# Fitting a minibinder to a lipocalin-like surface

The site on this lipocalin-like domain-containing protein posed a mixed chemical problem. Leucines, an isoleucine and a tryptophan offered greasy surface to bury, but they lay among charged side chains and polar loops. A binder had to cover the first kind of surface without stripping water from the second and leaving it unpaired.

Target sequence: MKKLLLSLFVLILLATCSSPKTESIQENLAGLWSLKAMDIQDSIGVWHQWNGGMQGYLLYDGLGHGALHLLTKDYEDFDISFNNFDESAPLEALRHLNNSYVYIANYRVLTDEGIVEHERISHSNPGDWGKIVKRKFSFNGDTLILQPVEDENAALRLKWLKEK

Starting minibinder, 70 residues in four helices: MTPKEALEEMEKEIREMKRKIRKALRKNPDFKKMSEKKKKAYVDSLYNLIGVDGGEAEFKALMDILGLNQ

Folding the sequences together gives this model.
Amino acid sequence: MKKLLLSLFVLILLATCSSPKTESIQENLAGLWSLKAMDIQDSIGVWHQWNGGMQGYLLYDGLGHGALHLLTKDYEDFDISFNNFDESAPLEALRHLNNSYVYIANYRVLTDEGIVEHERISHSNPGDWGKIVKRKFSFNGDTLILQPVEDENAALRLKWLKEK
Amino acid sequence: MTPKEALEEMEKEIREMKRKIRKALRKNPDFKKMSEKKKKAYVDSLYNLIGVDGGEAEFKALMDILGLNQ
């Protein structure tokens, strides 16, 4: 009885002994974020802010799950309705669907590397489910900056504002 | 317009925009030294900022930001 209770107590202590820095980052990431801007890196490595193109949301649920949903900018102003299964979908509906980019992921913080890792468990692009991607993160005031580390995406970074 | 016709139009728009982006980058020294894989990724990234419904105004604005306009 005593040895079992002590072993359980040690296991509970080990399970709760994440670093204070990692816990702070996880708390700061948790929430709903709206896309503030996208940055593009030019050929000499200088970052430029792009304010056009897309809007969207990033969710970290604080329980190890995240979601990304990128959408056509100002799509709420479209006066269209369509059925995804309708063979007669209008061109602007297909453009909106093509601009949409969605995944759900497990996430974890790699504190020493300054990385949040996303294991995509579903994806709007069928070939991308199950793939793990890495994002360098930084906080600049109220802004979260996520930059892909994979070479094919490293010219873009996304800037996020937390919703209240 | 049928769904097939809409998809064909969208594919044409994508190809034409990516061709314009590659043309704007063709003589840039740093782009020229990229691998073909990195060139494709960079063009795709620029296209993603413009989008399928993007037009000449969005293309020109992006090229101006990157210093690629004449």

All structures and binding outcomes here came from computation, and none was measured. A script chose the swaps, always in the binder, and each design was built from and compared with the best design so far.

## 1. Leu66→Gln

Leu66→Gln was expected to hurt binding. On binder helix 4, the leucine had rested against target Asp42 and His48. The variant could not be placed reliably, so the loss of nonpolar packing was only a plausible cause. Leucine stayed.

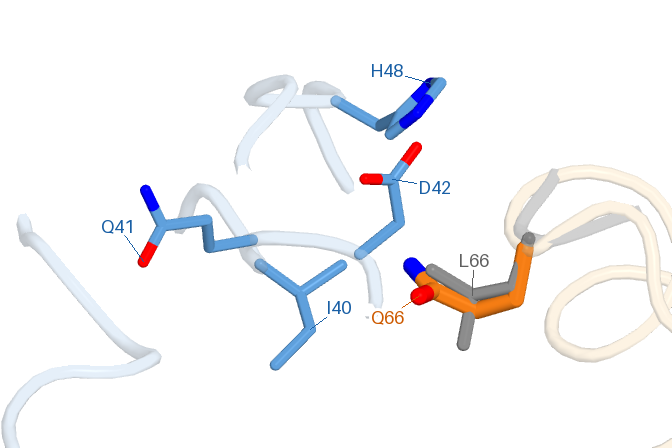
Leu66→Gln laid onto the earlier design's pose, with the old side chain gray, the new one orange, and target Ile40, Gln41, Asp42 and His48 blue. Each close-up shows one of several predicted models, with close polar atoms joined by dashes; only those that persist from model to model count as bonds in the text.

## 2. Asn48→Gln

Lengthening an amide on helix 3, Asn48→Gln, was expected to make little difference. Asparagine had grazed target Met54, and glutamine instead grazed target Glu152 and Asn153. Contacts elsewhere shifted without net benefit, and the starting design was retained.

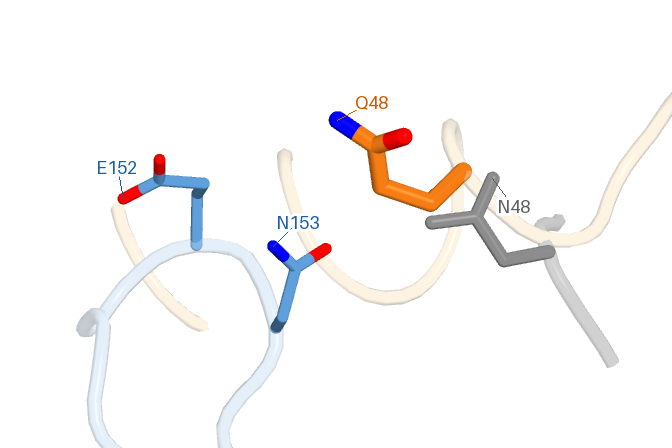
Asn48→Gln near target Glu152 and Asn153, with the old binder laid onto the new pose.

## 3. Met10→Phe

Met10→Phe, on helix 1, was expected to help. Methionine had lain against target Arg95 and Asn98; phenylalanine kept both and also reached target Leu91 and Leu94. Its broad, rigid ring probably covered this helical patch better, even though binder Ala6 and Leu7 lost contacts there. This became the best design so far.

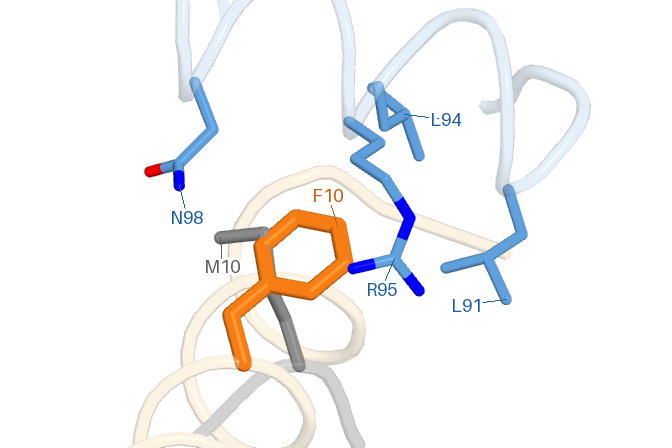
Met10→Phe with target Leu91, Leu94, Arg95 and Asn98.

## 4. Ile65→Thr

On helix 4, Ile65→Thr was expected to hurt. Isoleucine had spanned target His48 and Trp50, whereas threonine reached only His48. The smaller, more polar side chain probably left part of the tryptophan uncovered, and the swap was dropped.

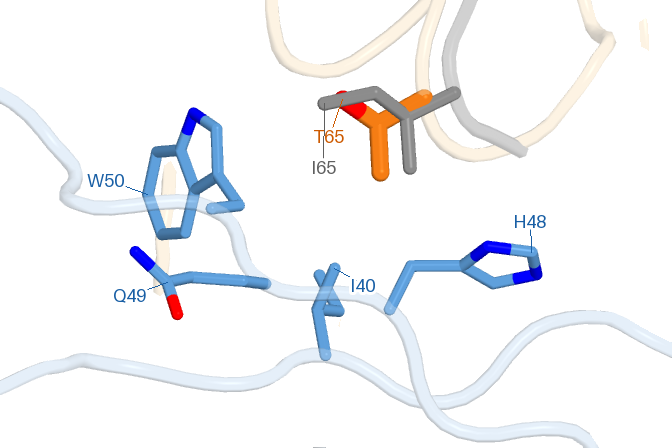
Ile65→Thr with target Ile40, His48, Gln49 and Trp50.

## 5. Phe10→Glu

Phe10→Glu was expected to hurt badly. The ring's contacts with target Leu91, Leu94, Arg95 and Asn98 gave way to an uncertain binding arrangement. Although the arginine might seem an inviting partner for an acid, burying a charge beside the leucines probably cost too much. Phenylalanine stayed.

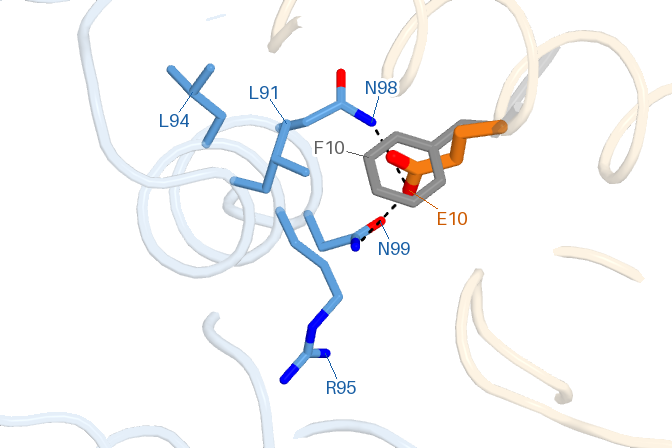
Phe10→Glu with target Leu91, Leu94, Arg95, Asn98 and Asn99.

## 6. Pro3→Ile

No real change in binding was expected from Pro3→Ile. Near the start of helix 1, proline had touched target Phe85, Asp86 and Leu94, while isoleucine kept only Phe85. The position apparently tolerated different nonpolar packing, but proline was retained.

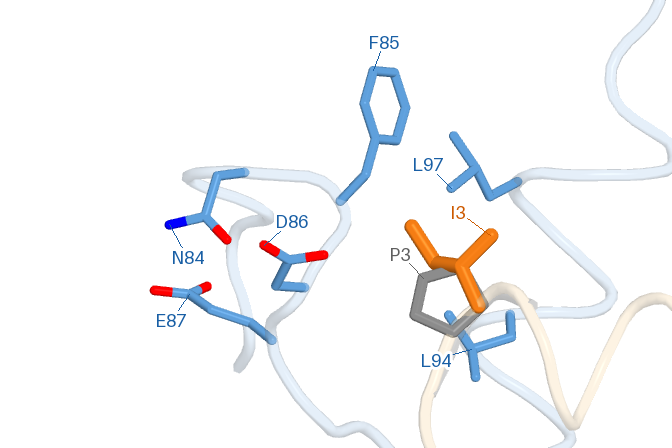
Pro3→Ile with target Asn84, Phe85, Asp86, Glu87, Leu94 and Leu97.

## 7. Ala6→Thr + Leu46→Glu

Together, Ala6→Thr + Leu46→Glu were expected to hurt severely. The alanine on helix 1 had sat against target Leu94, and the leucine on helix 3 had brushed target Ile40. No dependable pose emerged for the variant. Either an acid beside isoleucine or a branched polar group beside leucine could have been responsible, and neither swap was kept.

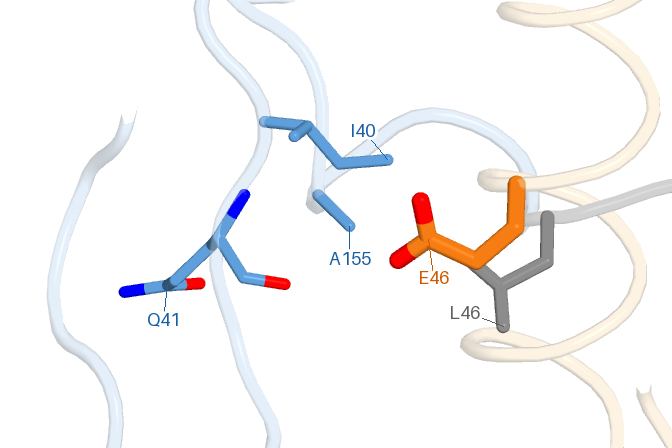
Leu46→Glu laid onto the earlier design's pose, with target Ile40, Gln41 and Ala155.

## 8. Pro3→Val + Asn48→Val

Pro3→Val + Asn48→Val was expected to hurt. Binder Val3 held target Leu94 but lost Phe85 and Asp86. In the best design so far, binder Asn48 hydrogen-bonded to target Asn153 and the backbone of Glu152; valine, whose side chain cannot make such bonds, merely skimmed Asn153. Binder Ser45 also lost its bond to the backbone of target Asp151. The polar losses offered a likely explanation, though neither swap was tested alone. Both were discarded.

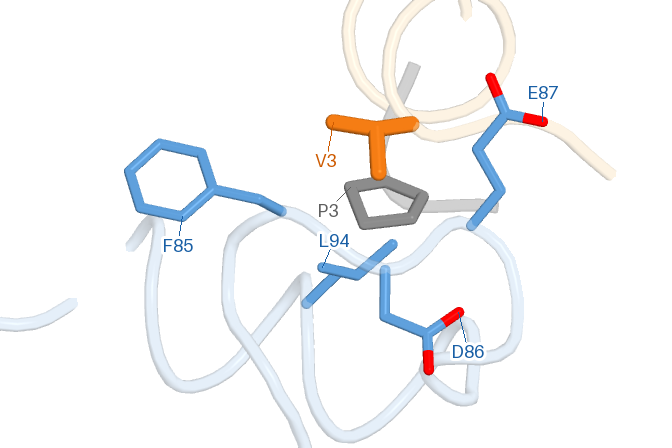
Pro3→Val with target Phe85, Asp86, Glu87 and Leu94.

## 9. Asp44→Lys

The charge reversal Asp44→Lys, on helix 3, was expected to hurt. Both side chains lay against target Glu152, where simple electrostatics would have favored lysine, yet no salt bridge appeared. The contacts did not explain the decline, and aspartate stayed.

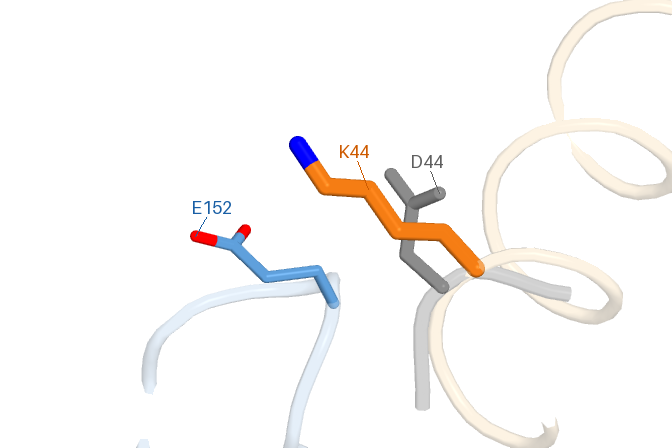
Asp44→Lys beside target Glu152.

## 10. Phe10→Asp + Gly54→Ala

Phe10→Asp + Gly54→Ala was expected to hurt greatly, and the variant had no trustworthy placement. An acid again replaced the ring that had covered target Leu91 and Leu94, echoing design 5. The binder's loop glycine had also made a backbone-to-backbone hydrogen bond with target Gly52, which the less flexible alanine may have disturbed. The effects could not be separated, and both swaps were dropped.

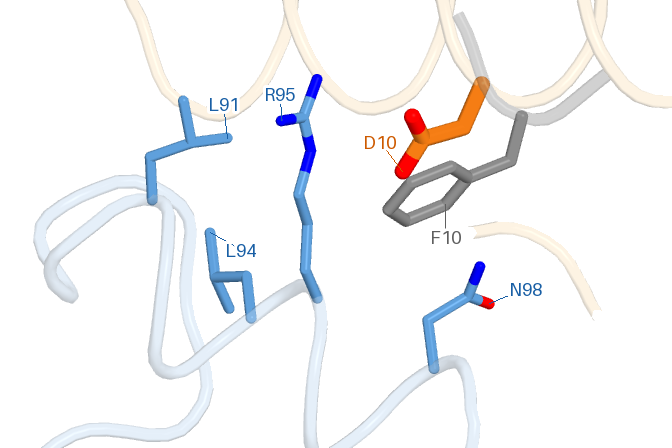
Phe10→Asp with target Leu91, Leu94, Arg95 and Asn98.

## 11. Val52→Ile + Asp53→Gly

Where helix 3 ran into a loop, Val52→Ile + Asp53→Gly was expected to help. Isoleucine kept valine's contact with target Met54 and extended to Met38, a natural match of nonpolar side chains. Glycine gave up aspartate's contact with target Trp50 but preserved the hydrogen bond from its own backbone to target Asn99. Fuller packing, removal of a charge beside tryptophan or a freer turn might each have contributed. The pair was carried forward together.

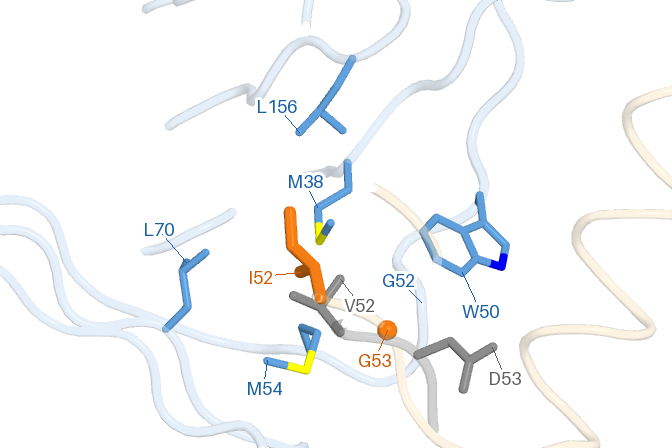
Val52→Ile + Asp53→Gly with target Met38, Trp50, Gly52, Met54, Leu70 and Leu156.

## 12. Leu25→Tyr + Lys37→Asn

Leu25→Tyr + Lys37→Asn was expected to hurt substantially. The leucine on helix 1 had only brushed target Ser43, as had the lysine on helix 3 target Asp151, and neither replacement made a lasting contact. Farther away, binder Met1 lost its hydrogen bonds to target Ser88 and Ala89. An indirect effect on the binder's fold or seating seemed possible, since the direct losses were so small. Neither swap was kept.

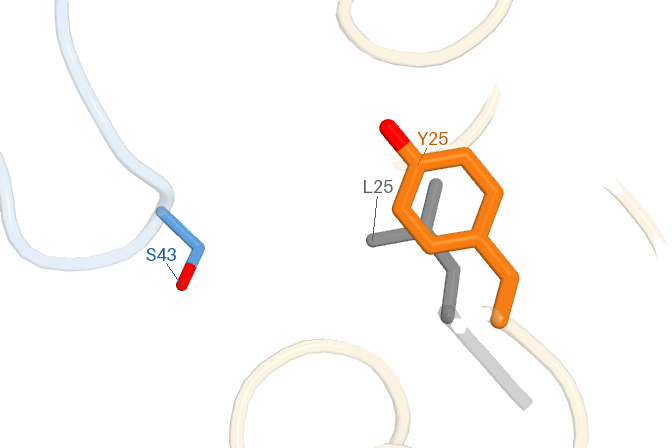
Leu25→Tyr with target Ser43.

## 13. Leu49→Ala

Trimming a side chain on helix 3, Leu49→Ala, was expected to help. Leucine had contacted target Ile40, Trp50 and Leu156, while alanine touched only Trp50. However, binder Tyr42 gained packing against target Gln41, and binder Ser45 gained contact with target Asn153, including a hydrogen bond to its backbone. Less bulk may have let the helix settle more favorably. This became the best design so far.

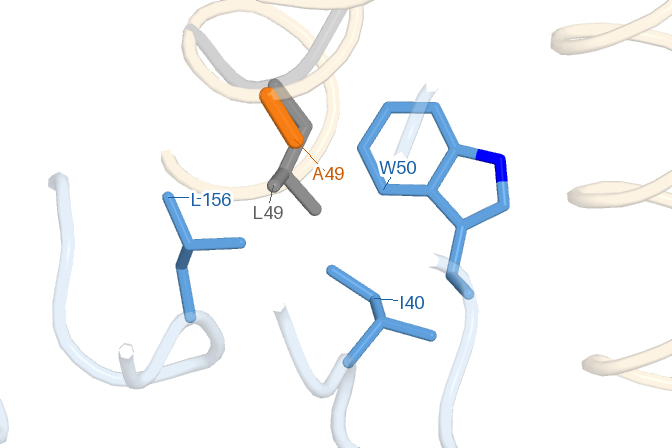
Leu49→Ala with target Ile40, Trp50 and Leu156.

## 14. Glu58→Arg

Glu58→Arg, on helix 4, was expected to hurt. Glutamate had lain along target Gly52 and Gly53, its backbone bonded to target Trp50. Arginine kept that bond, lay against target Trp50, Gly52 and Met54, and bonded to the Gly52 backbone. These richer local contacts did not account for the result, although binder Pro3 did lose touch with target Leu94. Glutamate stayed.

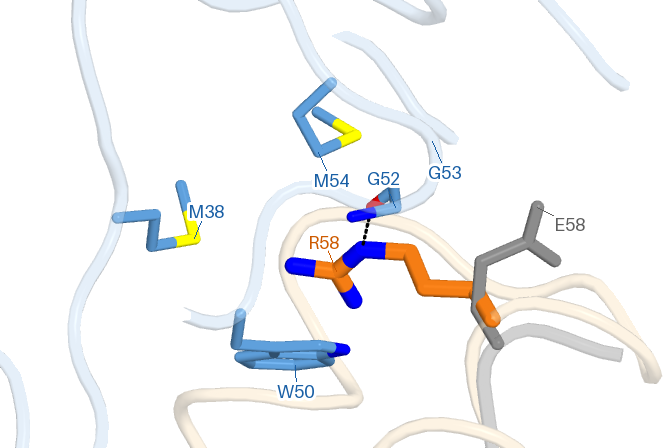
Glu58→Arg with target Met38, Trp50, Gly52, Gly53 and Met54.

## 15. Ala61→Trp

Ala61→Trp was expected to hurt markedly. From helix 4, alanine had just reached target Trp50, whereas the new indole pressed against target Trp50 and Asn51. The ring was probably too large for a spot where the helix passed close to the target loop, and it was rejected.

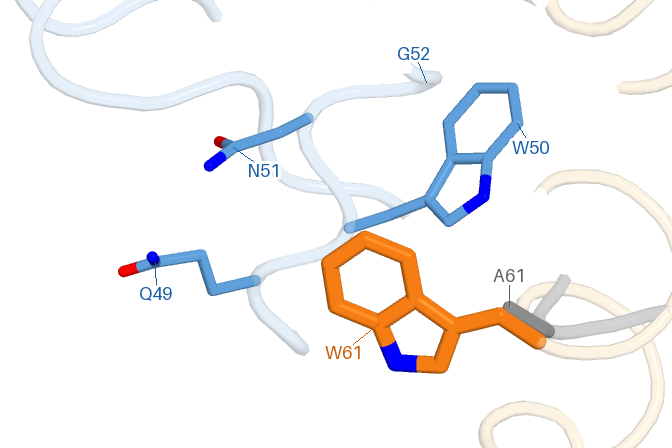
Ala61→Trp with target Gln49, Trp50, Asn51 and Gly52.

## 16. Ala49→Phe

Back on helix 3, Ala49→Phe was expected to hurt badly. Phenylalanine added target Ile40, Ala155 and Leu156 to alanine's contact with Trp50. Alanine had now outperformed both leucine and phenylalanine, suggesting that room for the helix mattered more here than extra nonpolar contact. Alanine was retained.

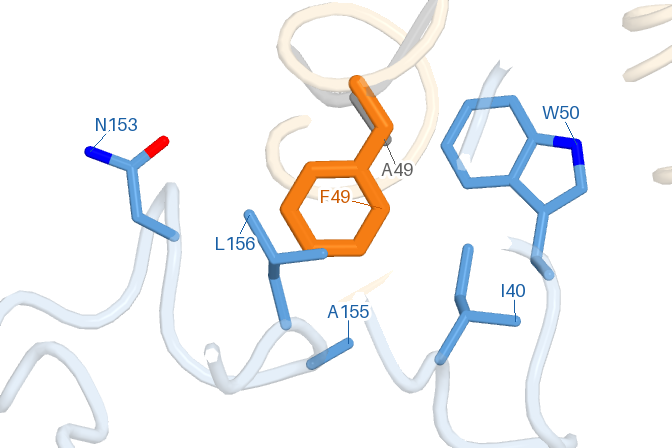
Ala49→Phe with target Ile40, Trp50, Asn153, Ala155 and Leu156.

## 17. Asp44→Glu

Asp44→Glu was expected to leave binding about the same. Either acid rested against target Glu152. Taken with the lysine in design 9, this hinted that the position tolerated a little extra length better than a reversed charge, for reasons the contacts left unclear. Aspartate stayed.

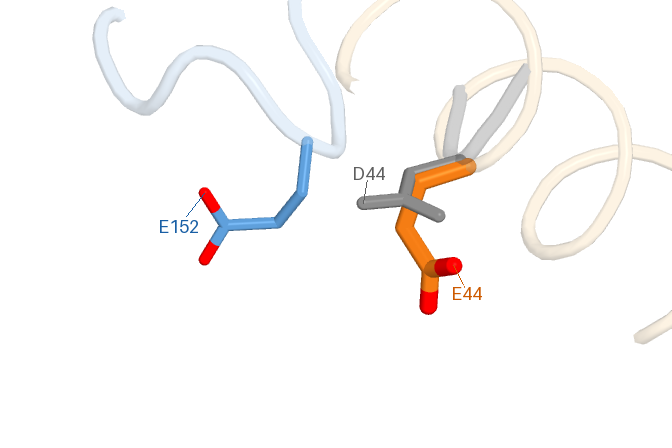
Asp44→Glu beside target Glu152.

## 18. Phe31→Arg

On helix 2, Phe31→Arg was expected to hurt severely. Both residues only grazed target Ser43, but binder Met1, Ala6 and Asp30 lost contacts with target Ala89, Leu94 and Ser43, respectively. Such scattered losses suggested that phenylalanine supported the binder's own structure in a way a charged chain could not. The swap was dropped.

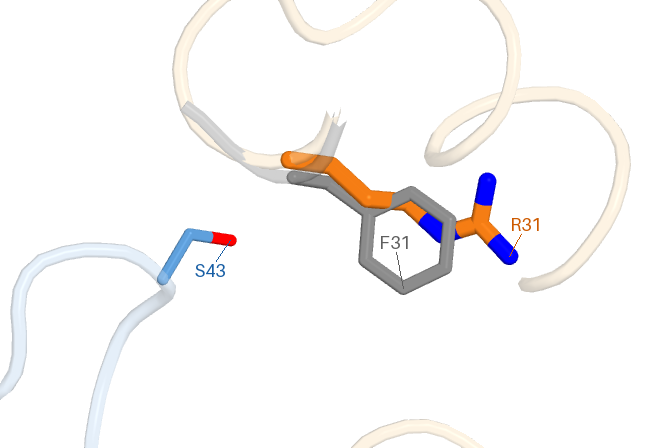
Phe31→Arg with target Ser43.

## What this target wants from a binder

Design 13 was the best overall, carrying Met10→Phe + Leu49→Ala + Val52→Ile + Asp53→Gly. It was predicted to bind far better than the starting design, and its interface was modelled with confidence.

Final sequence: MTPKEALEEFEKEIREMKRKIRKALRKNPDFKKMSEKKKKAYVDSLYNAIGIGGGEAEFKALMDILGLNQ

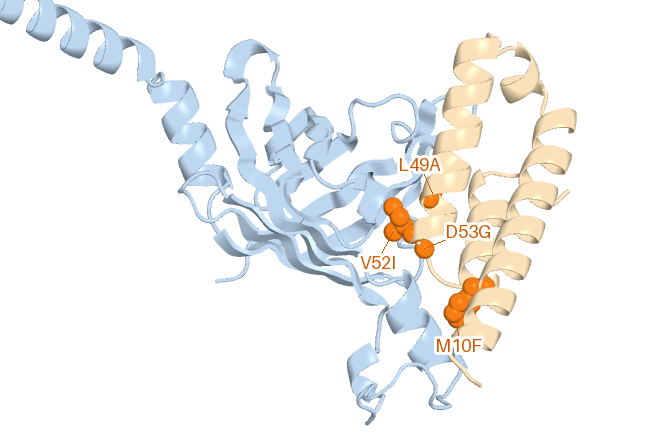
The whole final complex, with the target pale blue, the binder pale orange and the side chains that differ from the start as orange spheres.

The predictions favored an aromatic ring at binder position 10, covering target Leu91 and Leu94, with binder Glu13 forming a salt bridge to target Arg95 nearby. On helix 4 they preferred nonpolar Ile65 and Leu66 to polar replacements; with binder Leu62, these covered the region around target Ile40, His48 and Trp50. Binder positions 49 and 61, also beside that tryptophan, did best as alanine. Binder Ile52 and Gly53 were favored as a pair.

Polar contacts completed the modelled interface. Binder Ser45 and Asn48 hydrogen-bonded to the target loop from Asp151 to Ala155, and binder Tyr42 to the backbone of target Gln41. At binder positions 44 and 58, acids fared better than the basic residues tried.

The predictions argued against an acid at binder position 10, large rings at 49 or 61, and arginine in place of Phe31. They favored size matched to each position: a broad ring over the target's leucines, and small side chains where helices 3 and 4 appeared to need room beside its tryptophan.